Client: A single tyrosine stands out among the lysines and glutamates on a helical face of my target, an ESAT-6-like protein from Clostridiaceae. I have an antibody Fv designed against that face.

Target: MANKLKIDFDQLNDTIKDYEKSIDEFETLVNTLTASVDALKNSGWKSAASDAFFKTFDETWKKNIEMHIKILIHLKECLNYAKTEYETLYNSIPSIGNSL

Starting design: VH: QVQLVQSGAEVKKPGSSVKVSCKASGGYIGARPIGWVRQAPGQGLEWVGSVLAIEDRTNYARKFQGRVTITADKSSNIAYMELTSLRFEDTAVYYCARGSRIKSSDGSDISYSPFSVWGQGTTVTVSS VL: QSALTQPPSASGSPGQSVTISCTGTYNDIGGFNYVSWYQQHAGKVPKLMIFEVSKRPSGVPDRFSGSKSGNTASLTVSGLQAEDEADYYCSSYNPTSYTRVFGGGTKLTVL

Predicted starting complex, target first:
């Protein structure tokens, strides 16, 4: 490669912000659907179908969405770690900043 | 909008324990760290610890390790801080706090790292 | 566990500028951009004034500004007004250890 180290700190920061925004959107989704499902539980709907629906929501959907939030948080933390590593390198070798 | 409402004031004897609650409304508690910050009378702010419930991750200031337990119940949207072996110097106001979506005045920046939302505080008084 | 060092007090006359320093380590301030500043009036809960070193939440007056150089962060309050009289705390977040520290606080007096 002609360039040994290439990183676009602006794009990296933008990507981190997009992950933060996505986590916020999933937080909102969890809040909205949990409130709606709780209202439905309180409406008096009781049957084998309602029991299966509430079980699926609590034990499958909610746990799956929490796993997706975990993955987004982890990936964002990986991006932050990479950013920190490259910022440390850039600040330690001023001439490398001129070649970026 | 996220709001944090804390449990009421406590008066405790030395050697006992206190458990303070922090109920979140308008936001899912599990996805953001809930931090605990205390302020002794006439003193500054002091971070005690934080929990990120969705990751089962807790972090404590070294000063409090061994005496503090911070938890969160995702189903009730309540965080807790329990401090044991209370001493006179633990007399303080205890705040819960978290980040929320923050818009910068020069754009629509998003950050969750700072404590932008604070509970009203819970006064814990340790006296004999 | 690092403490952030702030001057215990600062003062200025109405209309002047005051700068409050916050000195830490590389692992607190120099290596990361998660420095925040909080304002606390007597008897009130803290209010976030600056985040990510220099960013201002919507609704915070533009006379509040933040910066850093090396391991020192700074809060500058320009055009001092009587309502700026409060305690000011810096804080840093370390995203690799998930820990936070606060400075000791600075009491700002408007003369």
């Amino acid at each position: 490669m002609a360039n040994k180290l290439k990183i676009d700190f602006d794009q990296l920061n933008d990507t981190i912000k997009d992950y933060e925004k996505s986590i916020d959107e999933f937080e909102t989704l969890v809040n909205t659907l949990t409130a709606s499902v709780d209202a439905l539980k309180n409406s008096g709907w009781k049957s084998a179908a309602s029991d299966a629906f509430f079980k699926t929501f609590d034990e499958t959907w909610k746990k799956n969405i929490e796993m997706h939030i975990k993955i987004l948080i982890h990936l964002k933390e990986c991006l932050n770690y990479a950013k920190t590593e490259y910022e440390t390198l850039y600040n330690s070798i001023p001439s490398i900043g001129n070649s970026l | 909008q996220v709001q944090l409402v804390q449990s009421g004031a406590e008066v405790k004897k030395p050697g006992s324990s206190v458990k303070v609650s922090c109920k979140a409304s308008g936001g899912y508690i599990g996805a953001r760290p809930i931090g605990w910050v205390r302020q002794a009378p006439g003193q500054g702010l002091e971070w005690v610890g934080s929990v990120l419930a969705i990751e089962d991750r807790t972090n404590y200031a070294r000063k409090f390790q061994g005496r503090v337990t911070i938890t969160a119940d995702k189903s009730s949207n309540i965080a807790y801080m329990e401090l044991t072996s209370l001493r006179f110097e633990d007399t303080a106001v205890y705040y819960c706090a978290r980040g929320s979506r923050i818009k910068s005045s020069d754009g629509s920046d998003i950050s969750y790292s700072p404590f932008s939302v604070w509970g009203q505080g819970t006064t814990v008084t340790v006296s004999s | 566990q690092s403490a952030l060092t702030q001057p215990p007090s600062a003062s200025g006359s109405p209309g002047q500028s005051v700068t409050i320093s916050c000195t830490g380590t590389y692992n607190d301030i120099g290596g990361f951009n998660y420095v925040s500043w909080y304002q606390q009036h007597a008897g009130k809960v803290p209010k976030l004034m600056i985040f990510e070193v220099s960013k201002r939440p919507s609704g915070v007056p533009d006379r509040f500004s933040g910066s850093k150089s090396g391991n020192t962060a700074s809060l500058t309050v320009s055009g001092l007004q009587a309502e700026d009289e409060a305690d000011y705390y810096c804080s840093s977040y370390n995203p690799t250890s998930y820990t936070r520290v606060f400075g000791g606080g600075t009491k700002l007096t408007v003369l």

Consultant: That is Tyr81. Target residues have no prefix, H: and L: mark the antibody's heavy and light chains, and numbering is sequential along each chain. Every structure and verdict on binding here is computed from a modelled interface, not measured.

Client: What does H:Gly26Phe do?

Consultant: It is expected to hurt. This CDR-H1 glycine only grazes Asn31, and the candidate has no reliable pose. The loop may need glycine's flexibility, or lack room for a ring.

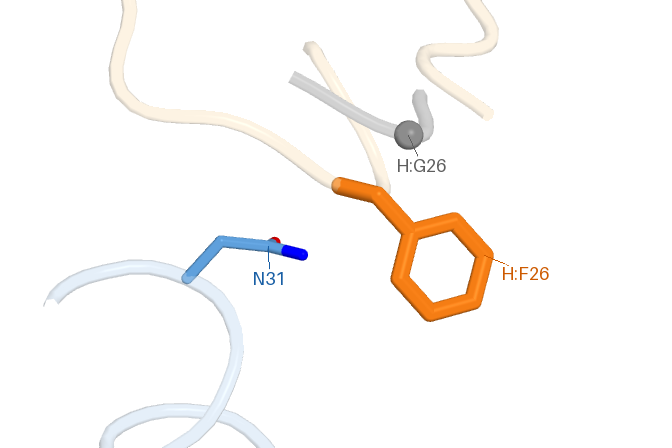
H:Gly26Phe near Asn31, with the old side chain gray, the new one orange and the target's residues blue. In every panel, a dashed line is a polar contact in that particular model; the description keeps to bonds found in a majority of the models.

Client: And H:Ile54Asn?

Consultant: The modelled interaction gets weaker. In CDR-H2, isoleucine rests against Glu66, Ile69 and Lys70. The candidate cannot be placed with confidence, but polar asparagine probably suits Ile69 and those neighboring carbon chains less well.

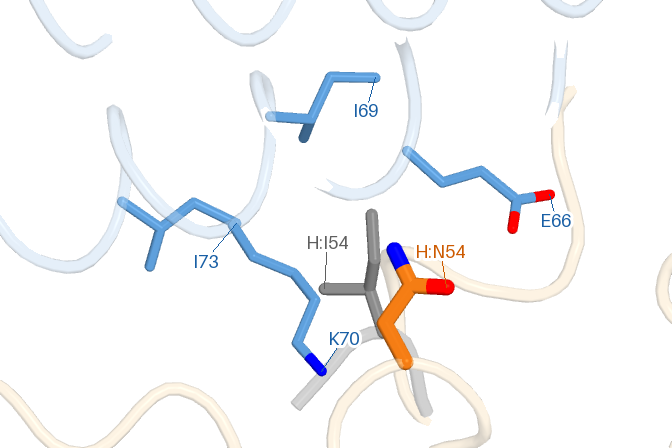
H:Ile54Asn with Glu66, Ile69, Lys70 and Ile73.

Client: What about H:Arg32His, H:Arg101Leu and H:Asp109Thr together?

Consultant: That candidate is a poorer predicted binder, with an uncertain pose. H:Arg32 in CDR-H1 lies against Ile23. In CDR-H3, H:Arg101 pairs with Asp24, despite the like charge of nearby Lys21, and H:Asp109 pairs with Lys17. Losing those salt bridges may matter, but the effects cannot be separated.

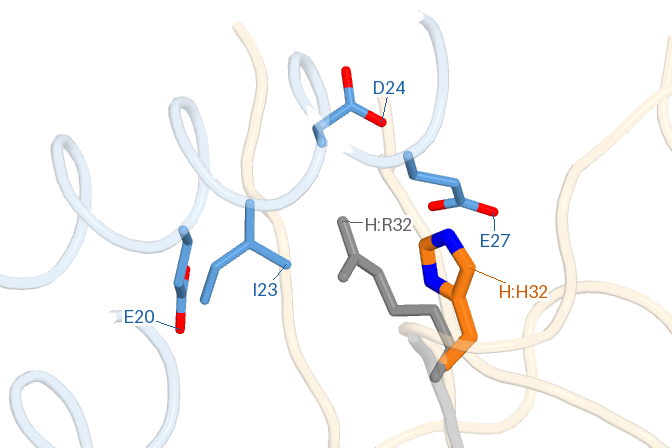
H:Arg32His overlaid on the earlier pose, with Glu20, Ile23, Asp24 and Glu27.

Client: How does L:Gly31Asp fare?

Consultant: The modelled interface deteriorates. This CDR-L1 glycine brushes Thr84 and Glu87. No dependable pose emerges, though a new negative charge could repel Glu87.

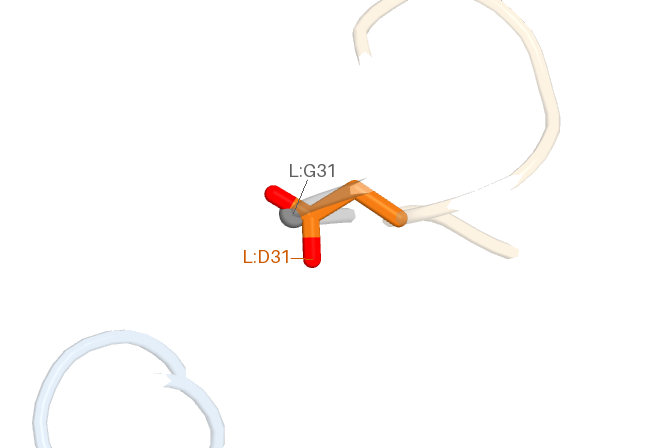
L:Gly31Asp, with no target residue close enough to draw.

Client: Suppose we combine H:Glu55Asp, H:Arg98Thr and H:Tyr112Ser.

Consultant: The set is expected to hurt, and its pose is unresolved. H:Glu55 in CDR-H2 leans on Lys70; in CDR-H3, H:Arg98 forms a salt bridge with Glu27 and H:Tyr112 covers Glu20 and Asp24. Each replacement is shorter, so lost reach is a plausible shared cause.

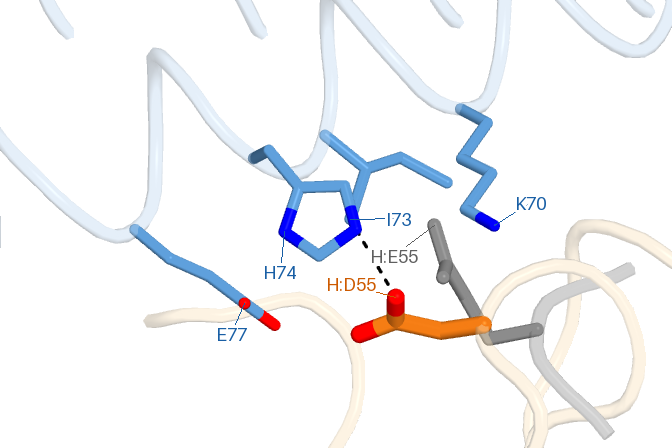
H:Glu55Asp with Lys70, Ile73, His74 and Glu77.

Client: And L:Asn33Lys?

Consultant: It gives a poorer predicted binder. This CDR-L1 asparagine just reaches Glu87, which lysine could in principle pair with. The candidate has no trustworthy pose, however, and the contacts don't explain the result.

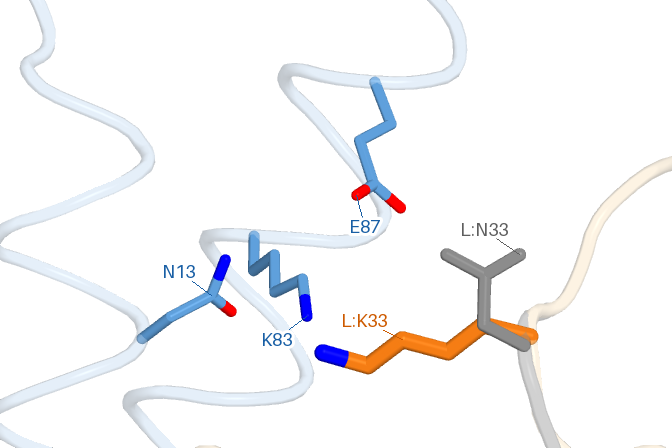
L:Asn33Lys overlaid on the earlier pose, with Asn13, Lys83 and Glu87.

Client: What of H:Asp109Trp, H:Ser111Gly and H:Tyr112Asp?

Consultant: The modelled interaction stays about the same, so these CDR-H3 changes are not kept. Tryptophan gives up the Lys17 salt bridge and merely skims Lys17 and Lys21. Glycine, like serine, grazes Glu20. H:Asp112 trades packing on Glu20 and Asp24 for a salt bridge with Lys76, while H:Arg32 leaves Ile23. Gains and losses may cancel.

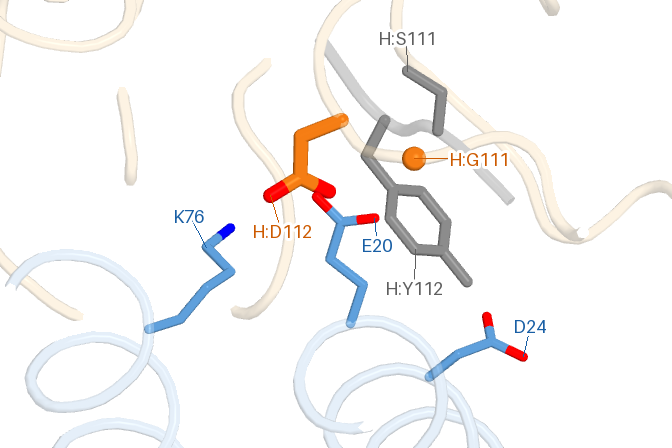
H:Tyr112Asp and H:Ser111Gly with Glu20, Asp24 and Lys76.

Client: How about H:Arg32Phe alone?

Consultant: The modelled interaction gets weaker, with no clear pose. A ring could plausibly take over the packing on Ile23, but Glu20, Asp24 and Glu27 surround that spot and probably prefer arginine's positive charge.

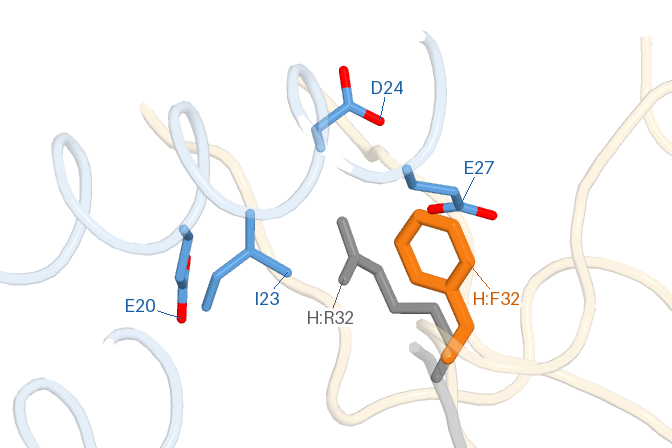
H:Arg32Phe overlaid on the earlier pose, with Glu20, Ile23, Asp24 and Glu27.

Client: And H:Arg32Gln with H:Ile54Ala and L:Asn33Asp?

Consultant: The modelled interface deteriorates, and the placement is doubtful. Glutamine removes the charge near Ile23, alanine offers less surface to Glu66, Ile69 and Lys70, and aspartate brings an acid toward Glu87. Any of these could contribute.

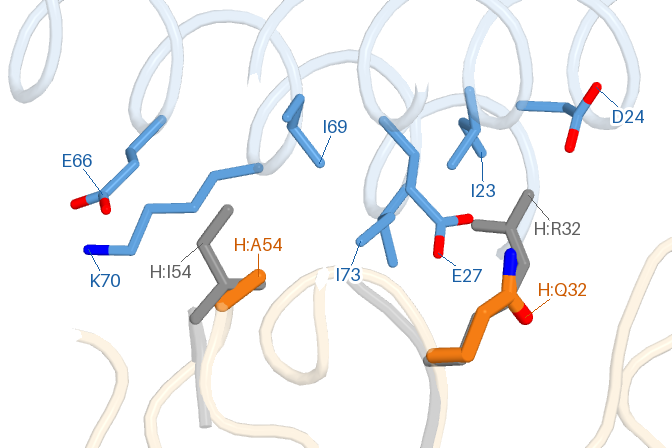
H:Arg32Gln and H:Ile54Ala overlaid on the earlier pose, with Ile23, Asp24, Glu27, Glu66, Ile69 and Lys70.

Client: What happens with H:Arg98Tyr?

Consultant: It is expected to hurt. The pose is unreliable, but tyrosine cannot reproduce arginine's salt bridge with Glu27, which suggests that the charge matters here.

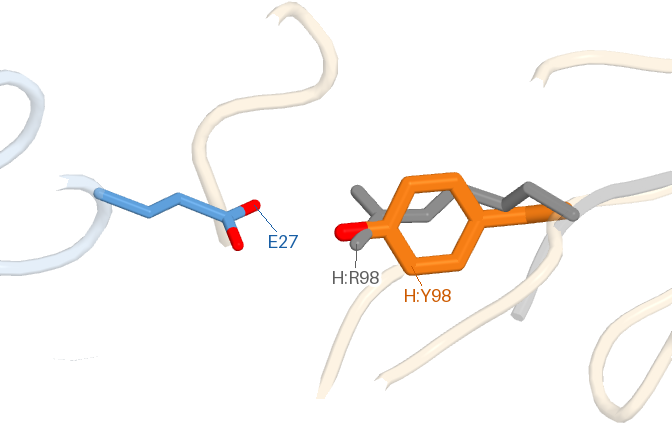
H:Arg98Tyr overlaid on the earlier pose, with Glu27.

Client: And H:Tyr28Phe, H:Arg32Val and H:Arg98Ser?

Consultant: Together they make a poorer predicted binder, without a convincing pose. H:Tyr28 in CDR-H1 lies on Glu27, Val30 and Glu66, makes backbone hydrogen bonds with Glu27 and Asn31, and hydrogen-bonds to Glu66. Phenylalanine lacks its hydroxyl, but the arginines by Ile23 and Glu27 also go, so the blame cannot be assigned.

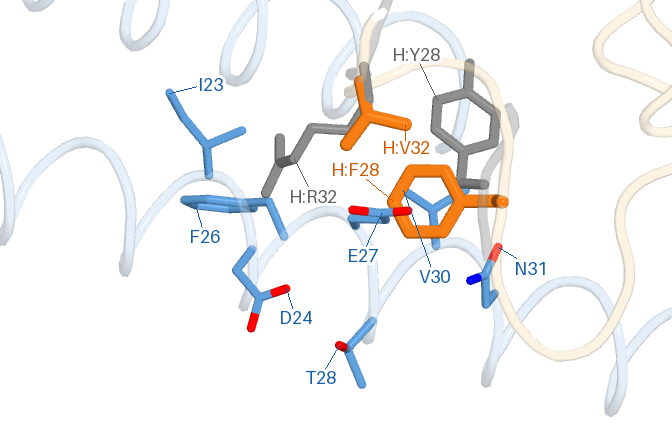
H:Tyr28Phe and H:Arg32Val overlaid on the earlier pose, with Ile23, Asp24, Glu27, Val30 and Asn31.

Client: What does H:Lys103Arg do?

Consultant: It is expected to help, and this candidate replaces the start as the best design so far. Neither side chain at this CDR-H3 position touches the target steadily, and H:Arg32 loses its packing on Ile23. The contacts leave the gain unexplained.

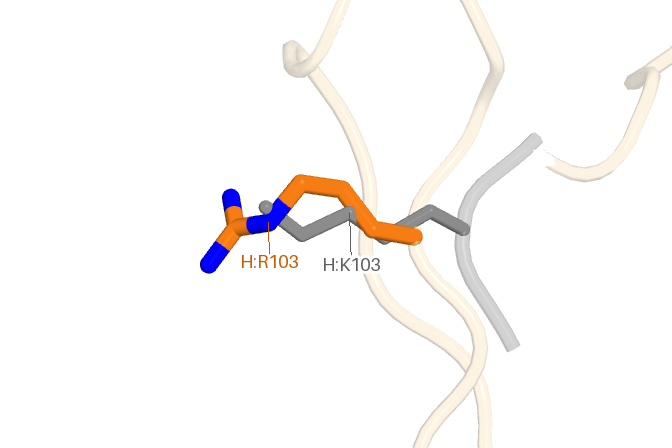
H:Lys103Arg, with no target residue close enough to draw.

Client: How about H:Glu55Tyr, L:Tyr34Gln and L:Thr96Arg?

Consultant: The modelled interface improves, and all are carried forward. In the best design so far, H:Glu55 lies against Lys70 and His74 and hydrogen-bonds to His74. Tyrosine instead packs on Lys70 and Ile73 and bonds to the Lys70 backbone. In CDR-L1, L:Gln34 drops a faint contact with Asn80. In CDR-L3, L:Arg96 exchanges packing on Thr84 for a salt bridge with Glu85. Nearby Lys17 loses both its pairing with L:Glu52 and its like-charged neighbor L:Lys55. The ring packing and new charge pair may both contribute, but neither is isolated.

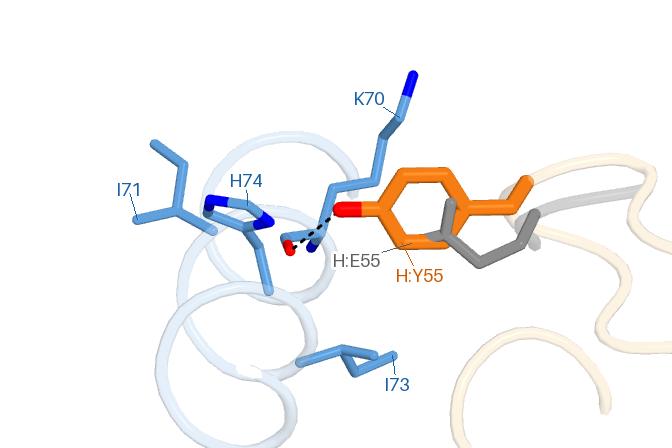
H:Glu55Tyr with Lys70, Ile71, Ile73 and His74.

Client: And L:Gly31Gln?

Consultant: The modelled interaction gets stronger, making this the best design so far. Glycine by now has a backbone hydrogen bond with Thr88. Glutamine both packs on and hydrogen-bonds to Thr88, and makes a backbone bond with Asn91. Longer than aspartate and uncharged, it may fit without repelling Glu87. Meanwhile L:Arg96 swaps its Glu85 salt bridge for a hydrogen bond to Thr84, and H:Arg32 comes near the like charge of Lys76.

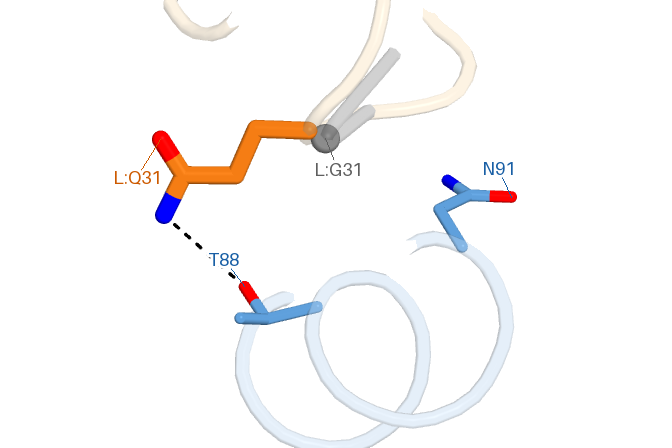
L:Gly31Gln with Thr88 and Asn91.

Client: What about H:Ser108Asp?

Consultant: The modelled interface is essentially unchanged, so serine stays. This CDR-H3 position goes from grazing Lys17 to a backbone hydrogen bond with it, but no salt bridge forms, and the bond apparently adds little.

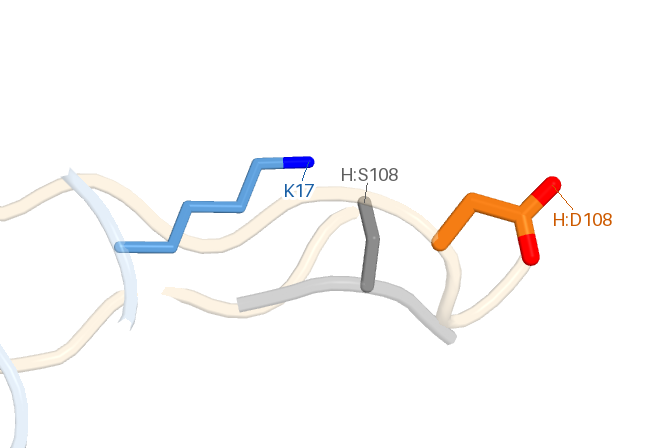
H:Ser108Asp with Lys17.

Client: How does L:Phe32Gln fare?

Consultant: It is a far poorer predicted binder. The CDR-L1 ring sits on Thr84, whereas glutamine finds no steady partner and the pose shifts. H:Gly27 and H:Tyr28 lose backbone bonds with Asn31 and Glu27, and H:Tyr28 leaves Ile69. New salt bridges, H:Arg32 to Glu27 and H:Lys74 to Glu66, and a backbone bond between H:Ile54 and Lys70 do not compensate. The ring probably helps seat the whole Fv.

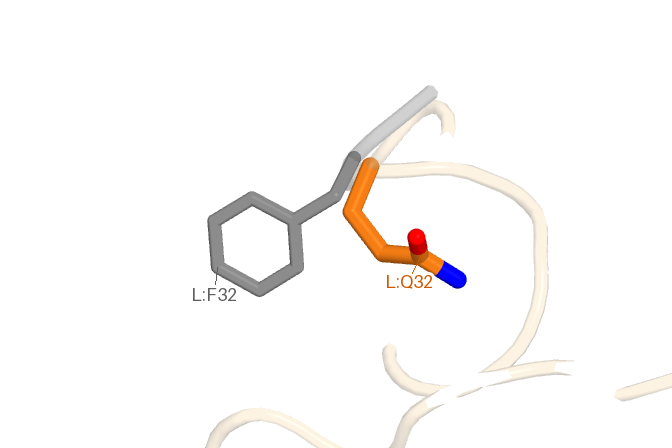
L:Phe32Gln, with the old binder laid onto the new pose and no target residue close enough to draw.

Client: And H:Asp109Asn, L:Phe32Ser and L:Arg96Ser?

Consultant: The modelled interaction gets much weaker. H:Asp109 only brushes Lys17, L:Phe32 rests on Thr84, and L:Arg96 packs on Tyr81 and bonds to Thr84; none of their replacements holds a steady contact. The pose shifts again, breaking the same CDR-H1 backbone bonds and H:Arg32's bond to the Glu20 backbone, despite gains such as H:Arg101 pairing with Glu20. Losing the ring could explain much of this, judging by L:Phe32Gln.

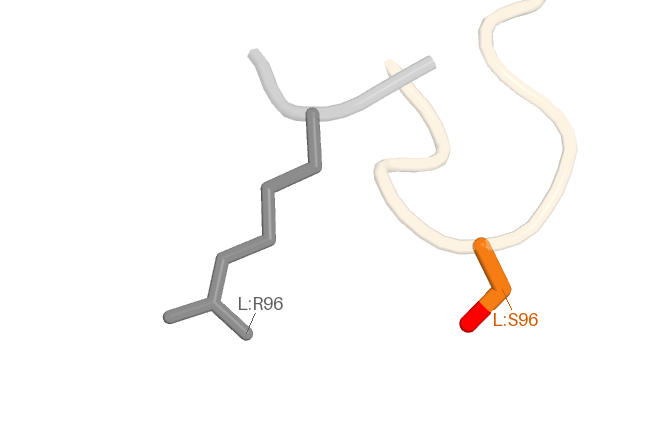
L:Arg96Ser, with the old binder laid onto the new pose and no target residue close enough to draw.

Client: Which design comes out on top?

Consultant: The one carrying H:Glu55Tyr, H:Lys103Arg, L:Gly31Gln, L:Tyr34Gln and L:Thr96Arg. It is a far better predicted binder than the start, with a confidently modelled interface.

Final design: VH: QVQLVQSGAEVKKPGSSVKVSCKASGGYIGARPIGWVRQAPGQGLEWVGSVLAIYDRTNYARKFQGRVTITADKSSNIAYMELTSLRFEDTAVYYCARGSRIRSSDGSDISYSPFSVWGQGTTVTVSS VL: QSALTQPPSASGSPGQSVTISCTGTYNDIGQFNQVSWYQQHAGKVPKLMIFEVSKRPSGVPDRFSGSKSGNTASLTVSGLQAEDEADYYCSSYNPRSYTRVFGGGTKLTVL

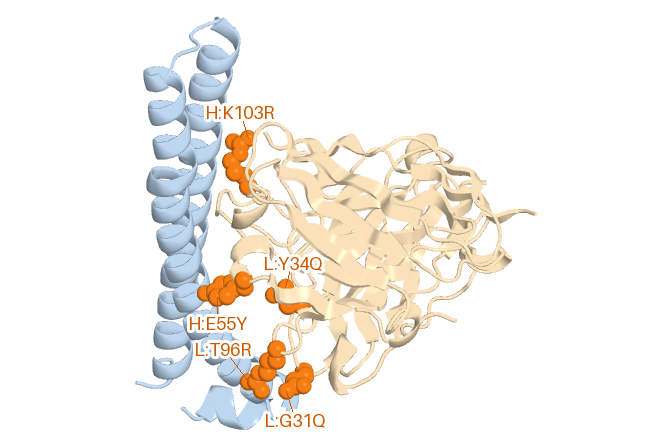
The final complex, with the target pale blue, the binder pale orange and side chains that differ from the start as orange spheres.

Client: So what does this target want?

Consultant: The predictions favor positive charge facing its acidic stretch: H:Arg32 pairs with Glu20 and Asp24, and H:Arg98 with Glu27. Around Ile69, Lys70 and Ile73, they favor nonpolar packing from H:Ile54. H:Tyr28 and H:Tyr55 add rings that also hydrogen-bond, and H:Arg57 pairs with Glu77, though none of these is tested alone.

On the light-chain side, they favor the L:Phe32 ring on Thr84 and neutral, polar L:Gln31 at Thr88 and Asn91, alongside L:Arg96 against Tyr81. They also prefer arginine at H:103, for unclear reasons.

They argue against bulk at H:Gly26, aspartate at L:31, lysine at L:33, and uncharged replacements for H:Arg32 or H:Arg98. Above all, avoid trading L:Phe32 for a smaller polar side chain, which brings the largest predicted losses.